Researcher: The target is a bacterial thioredoxin fold domain-containing protein, or possibly one domain of it: MQSSDKLIIVKFVAPHCGSCITLKPVLEQLATEYADRLHLVEIDIVEETEMAIELGIRNAPTVVLFKQQQELARIAGLKPKKQYLEMVQQAL

The starting design is a 91-residue minibinder: SSSEDLIKQLRKIFIAIKRGDKDALRLLKRFLKILKRNEDRITEREARILLRILVKMFRSTKDADVQIEILKIMKIVSKILRKLRKKKKNQ

In silico complex, binder last:
């Protein structure tokens, strides 16, 4: 697998976000299962505000998928586990 | 100043990325170490310039390993900006 073919999952979180805590094991499971095909990055929209603004995200939790500089998909708010699994599997 | 040296260093890495230099990842990892050692000396203006360059760099490469390293550096620069804003509020 060449680096250019790897998926980047960016998870935007915030302090005191119960939905972010609920989402954490779902994304960690995916990152473990597909460890050689994807990267998981966490951005805190409060601690890293300017970065979040530059990436166009203002709410948590939000999950954005990038491949080869393109945004392939995003899920805003907490959704069922299956939705994250399908989104990631389609982008791999 | 040393902060202007950081901007010059990052711009040189950006040129290397645009030309497909295979050392880009190593150069970014070294830059991260230098940035961490100098973070108390970085002004708000310089941090904003660094962030703008990093965003352009992130958008200019298809190499996910390079992109991840750029994101790591962006996180540090963003934290520097937040720290500087907190200092202004407490004055």

Where do the two meet?

Modeller: All the structures and outcomes here are computed predictions, untested by experiment. The site includes an acidic stretch of the target, with E47 and E48 in a loop and E50 and E54 in a helix. Beside it lie the target's nonpolar M51 and a strand surface bearing I8, H39 and V41, with S3, K6, Q68 and Q69 toward the edge. The binder faces all this with helices 3 and 4 and the loop between them.

Researcher: What does L51->F/L81->A do to the binder?

Modeller: It underperforms the starting design by a wide margin in silico. Binder L51, in helix 3, lies against target E50 and E54, and binder L81, in helix 4, against E50. The variant has no reliable docked position. A rigid ring may crowd the target helix, or alanine may leave a gap, but the two effects can't be separated.

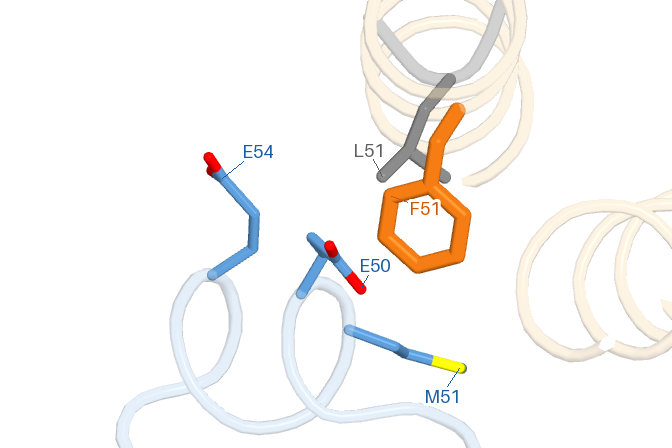
Binder L51->F near target E50, M51 and E54, with the old side chain gray, the new one orange and target residues blue. Dashes in these pictures mark polar contacts in a single prediction; the text goes by what most predictions agree on, which may be fewer bonds.

Researcher: And S78->K/R82->K, both in helix 4?

Modeller: That is a large predicted loss. Binder S78 touches target E48 and hydrogen-bonds to the backbone of M51. Binder R82 contacts target V46 and E47, with a hydrogen bond to the V46 backbone and a salt bridge to E47. With both lysines in, the binder's placement becomes uncertain. Lysine suits an acidic surface in charge, but it may be too long for the space serine occupies.

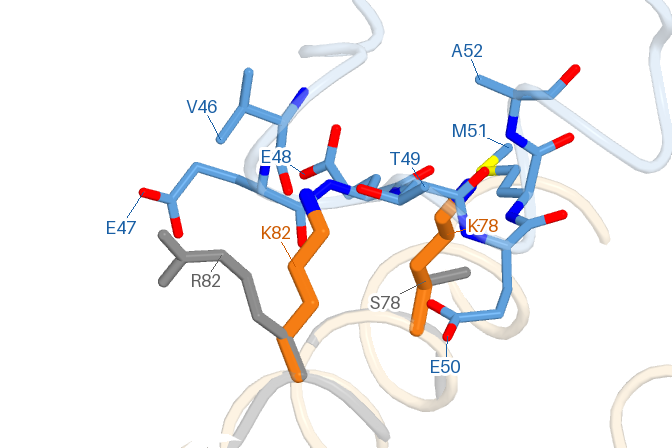
Binder S78->K/R82->K laid onto the earlier design's pose, beside target residues V46 through A52.

Researcher: How does M74->S fare?

Modeller: It comes out far behind in the prediction. Binder M74, in helix 4, rests against target M51, and with serine there no convincing complex forms. A short polar side chain probably cannot replace that nonpolar contact between two methionines.

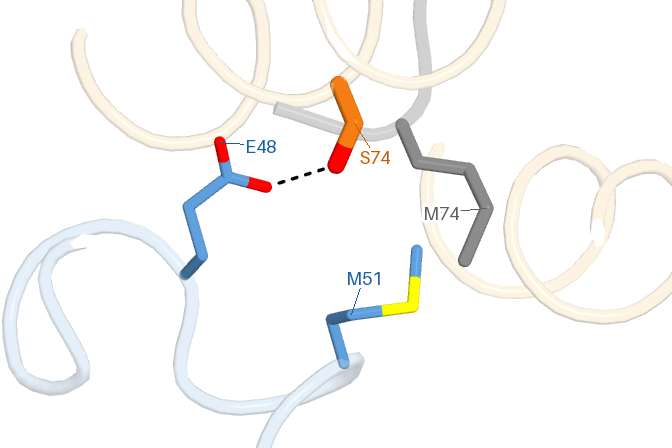
Binder M74->S with target E48 and M51.

Researcher: What about K75->Y/R82->I?

Modeller: It is expected to reduce affinity sharply, so the starting design stays the best so far. Binder K75 pairs with target E48, hydrogen-bonds to the E42 backbone and lies along M51, while binder R82 pairs with E47. The variant has no dependable binding position. Removing two positive charges that face an acidic loop is a plausible cause, though neither mutation is isolated.

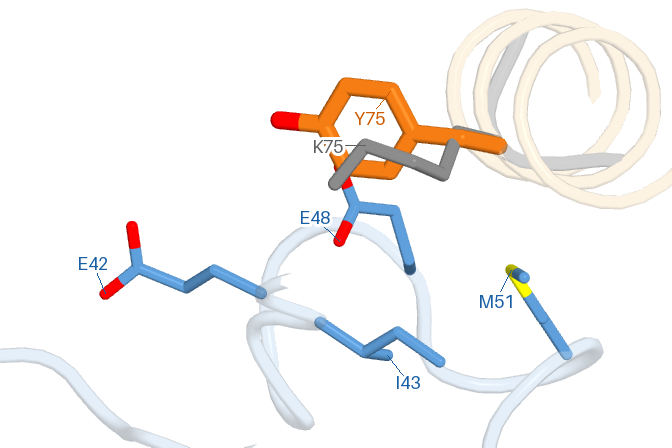
Binder K75->Y laid onto the earlier design's pose, with target E42, I43, E48 and M51.

Researcher: What happens with K79->R/R82->K?

Modeller: This variant outperforms the start in silico and becomes the best design so far, so both mutations carry forward. Binder R79 keeps the contact and salt bridge that lysine made with target E48. Binder K82 still touches target E47, but lacks arginine's salt bridge and its contacts with V46. The contacts don't explain the gain, and neither mutation can claim it alone. Since K82 is acceptable here, S78->K becomes the likelier cause of the earlier two-lysine loss.

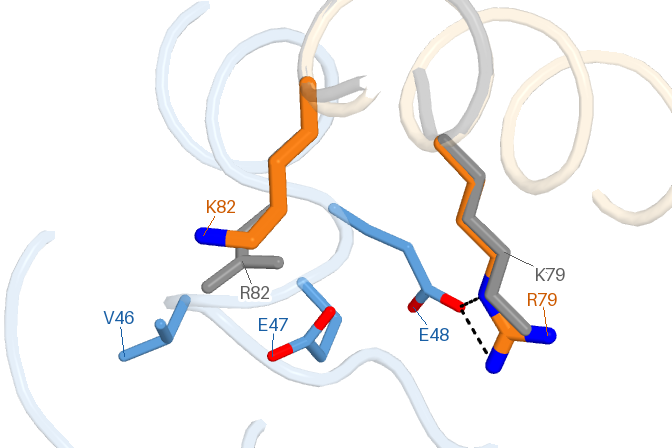
Binder K79->R/R82->K with target V46, E47 and E48.

Researcher: How does S60->N/A64->R compare with that design?

Modeller: The predicted effect is strongly negative. Binder S60, in helix 3, has a backbone hydrogen bond with target Q69. Binder A64, at the start of helix 4, has one with target S3 and nestles against K6 and I8. The variant cannot be placed with confidence. Arginine may be too bulky there and would bring a positive charge close to target K6, though asparagine could also contribute.

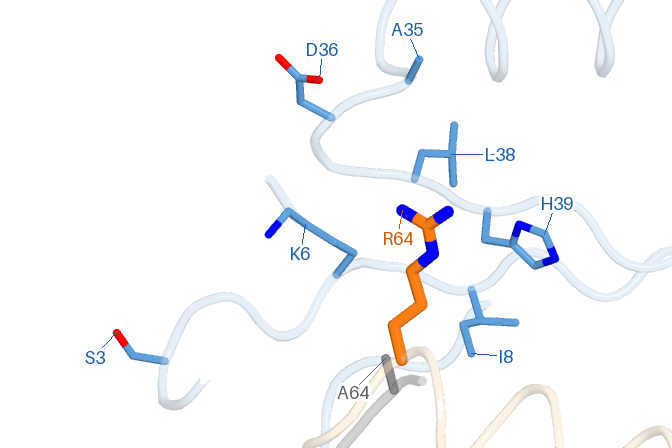
Binder A64->R with nearby target residues, including S3, K6, I8 and H39.

Researcher: What does S78->N do by itself?

Modeller: It falls far behind the best design so far in the prediction. Serine's fit against target E48 and the M51 backbone gives way to an uncertain docking. Asparagine can also form hydrogen bonds, but it is larger, which suggests that space is tight at binder position 78.

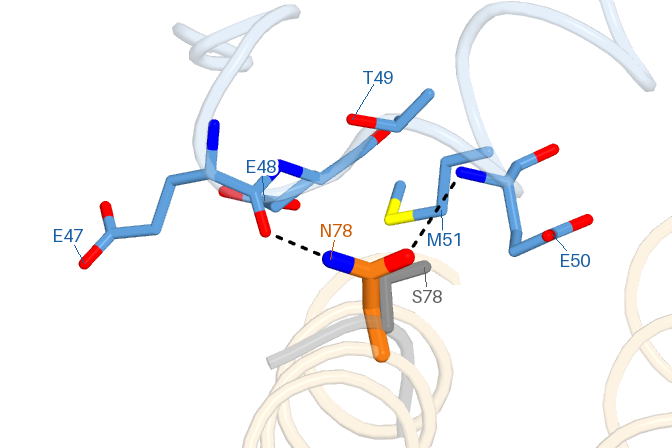
Binder S78->N beside target residues E47 through M51.

Researcher: And S78->A?

Modeller: The predicted effect is neutral, and serine stays. Binder A78 gives up the hydrogen bond to the target backbone but touches both E48 and M51. Taken with lysine and asparagine, this suggests that small size matters more here than the hydroxyl does.

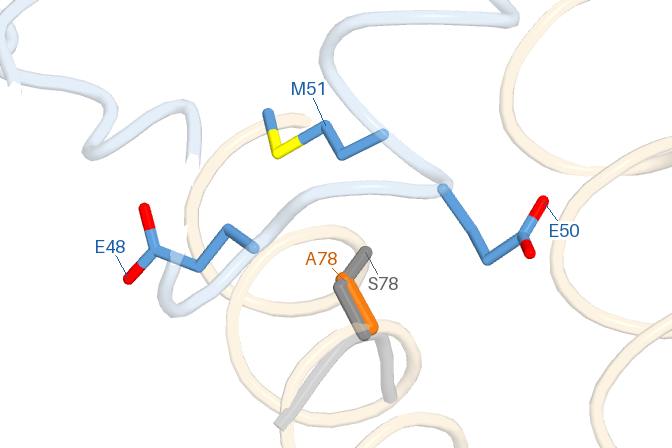
Binder S78->A with target E48, E50 and M51.

Researcher: What is the result of I68->A, in helix 4?

Modeller: It comes out about level in the prediction and isn't adopted. Binder I68 spans target I8, H39 and V41, whereas alanine reaches only H39. Losing nonpolar contacts would often be costly, but these seem dispensable while the rest of the interface is intact.

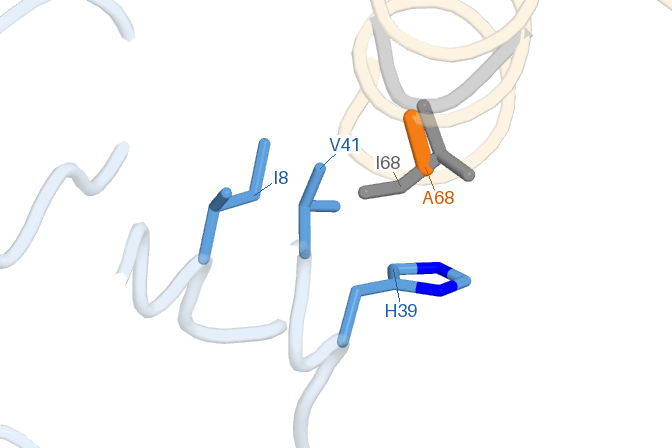
Binder I68->A with target I8, H39 and V41.

Researcher: What about V55->Q, in helix 3?

Modeller: That is a predicted loss, so valine stays. Either side chain at binder position 55 touches target E54. Elsewhere, binder S78 gains hydrogen bonds to the backbone of target E48 and E50, while binder D65 loses its salt bridge with target K6. The binder may be settling a little differently, but the local contact doesn't account for the decline.

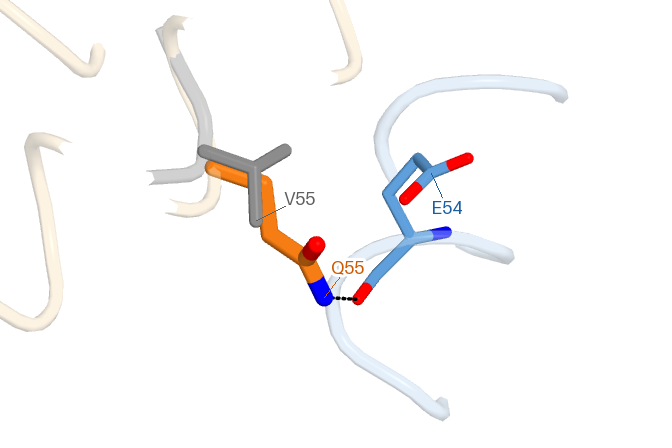
Binder V55->Q with target E54.

Researcher: How does K62->E/A64->R turn out?

Modeller: It is expected to reduce affinity greatly. Binder K62, in the loop, contacts target Q68 and Q69, and binder A64 sits close against target K6 and I8. The variant finds no trustworthy position on the target. Both variants containing A64->R now show large losses, which fits crowding at that spot. Each has a second mutation, though, and here the charge reversal could matter too.

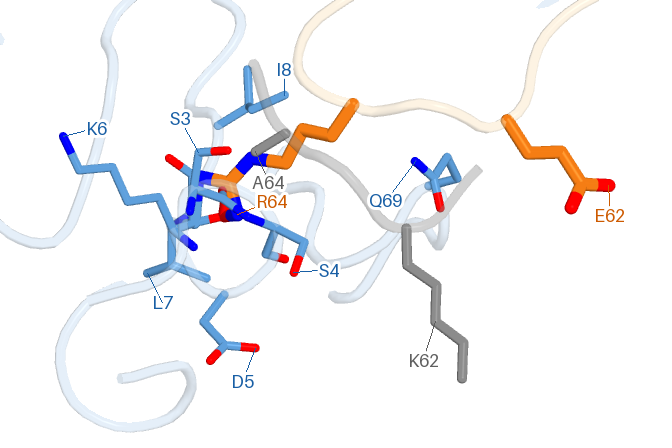
Binder K62->E/A64->R with target residues S3 through I8 and Q69.

Researcher: And M74->L/S78->A?

Modeller: The pair underperforms badly in silico. Binder M74 and S78 both meet target M51, and the variant has no well-defined docking. S78->A alone is neutral in this same design, so the cause is probably leucine, alone or in combination. With the serine result, this suggests that position 74 needs methionine's reach and flexibility as well as its nonpolar character.

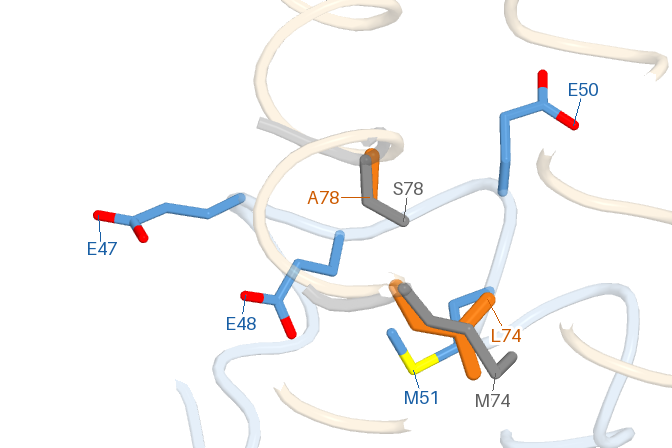
Binder M74->L/S78->A with target E47, E48, E50 and M51.

Researcher: What does K12->R do, over in helix 1?

Modeller: There is essentially no predicted change, and lysine stays. Neither side chain makes a lasting contact with the target. Binder F58 picks up a contact with target L55, with no evident benefit. That is unsurprising for a charge-preserving swap away from the interface.

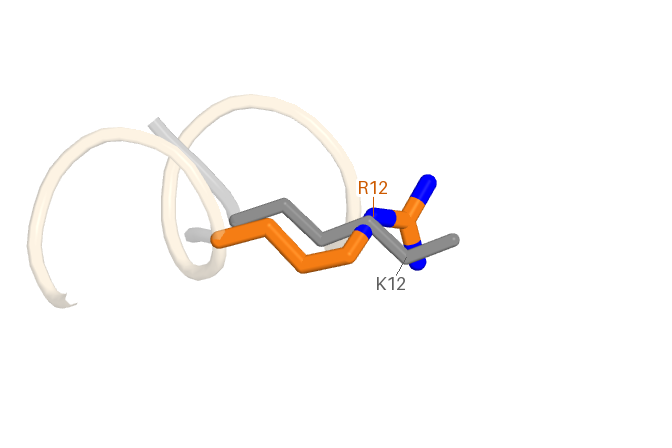
Binder K12->R, with no target residue near enough to be drawn.

Researcher: What about F58->M/S60->L, in helix 3?

Modeller: That brings a large predicted loss. Binder F58 only grazes target L55, and binder S60 has its backbone hydrogen bond with target Q69. After the mutations, the binder's position is unreliable. Such sparse contacts don't readily explain it. The mutations might disturb the end of helix 3 and the loop that follows, and either could be responsible.

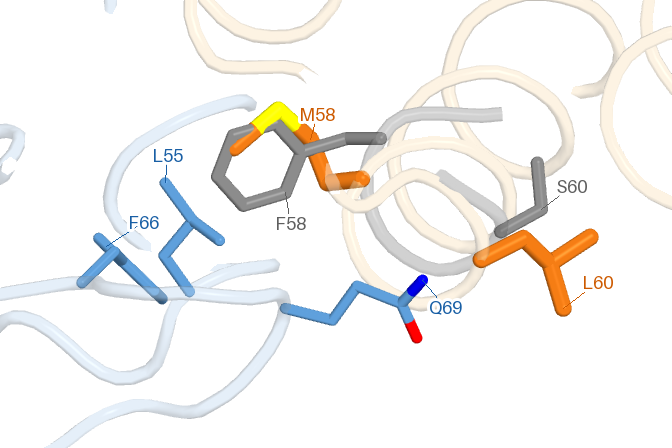
Binder F58->M/S60->L with target L55, F66 and Q69.

Researcher: How does Q67->G, in helix 4, fare?

Modeller: It is expected to enhance affinity, and it joins K79->R/R82->K in the best design so far. Binder Q67 lies against target I8, while glycine only brushes I8 and Q69. Binder F58 now contacts those two target residues, and binder L51 reaches target M51. In exchange, binder R59 and K62 lose their links to target Q69, and binder D63 its hydrogen bond to target S3. Glycine usually destabilizes a helix, but removing this side chain may make room for the phenylalanine ring and let helix 3 sit closer.

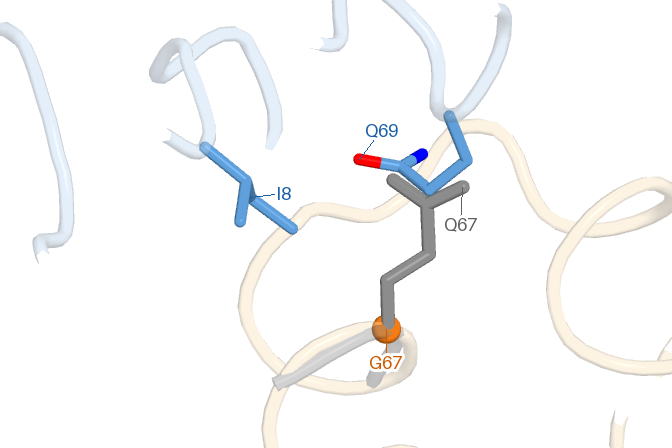
Binder Q67->G with target I8 and Q69.

Researcher: And V55->K on that design?

Modeller: It performs about equally in silico, so valine remains. Binder K55 keeps the contact with target E54 and adds a salt bridge and a hydrogen bond to its backbone. Binder S78 also gains contacts with target E48, E50 and M51. The cost of taking charged groups out of water may offset the new bonds. Neither glutamine nor lysine improves on valine here.

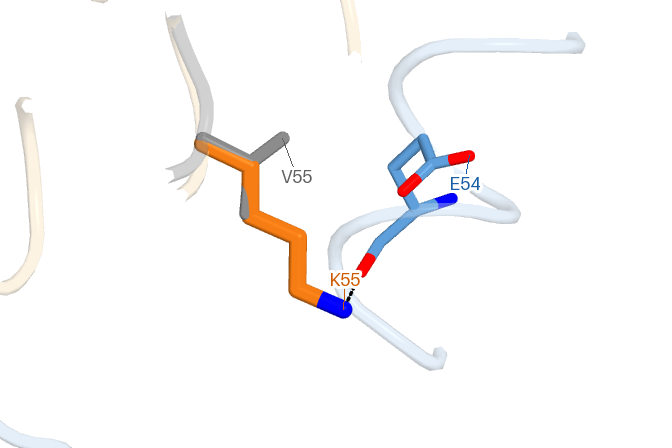
Binder V55->K with target E54.

Researcher: Which design is best overall?

Modeller: The one carrying Q67->G/K79->R/R82->K. It comes out far ahead of the start in the prediction, with a confidently modelled interface. Its sequence is: SSSEDLIKQLRKIFIAIKRGDKDALRLLKRFLKILKRNEDRITEREARILLRILVKMFRSTKDADVGIEILKIMKIVSRILKKLRKKKKNQ

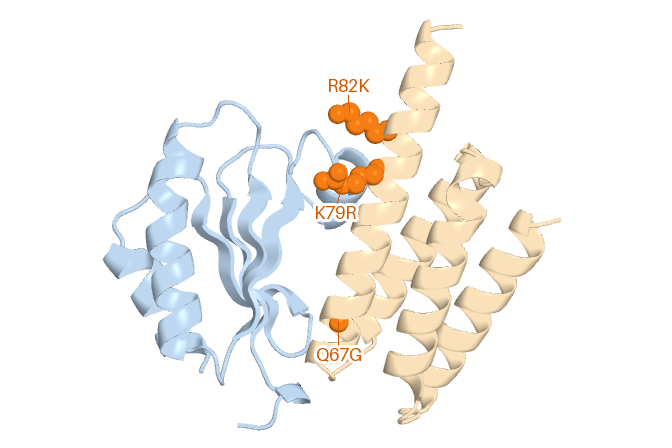
The final complex, with the target pale blue, the binder pale orange and side chains that differ from the start as orange spheres.

Researcher: So what does this target want from a binder?

Modeller: The predictions favor positive side chains along its acidic stretch. In the final model, binder K75 and R79 pair with target E48, binder K82 with E47, and binder R48 and R85 with E50. Nonpolar binder residues L51, L71 and M74 gather around target M51, and methionine is preferred to serine, and apparently to leucine, at 74.

They also favor small residues where the chains come close: serine or alanine at binder position 78, glycine at 67, and probably alanine at 64. That appears to let binder F58 lie against target I8, F66 and Q69. Binder position 68 tolerates alanine, and an added salt bridge from 55 brings no predicted benefit.

They argue against enlarging binder position 78 or putting glutamine at 55. Less certainly, because these mutations come only in pairs, they argue against arginine at 64, replacing S60, changing L51 and L81 together, and removing the charges at 75 and 82.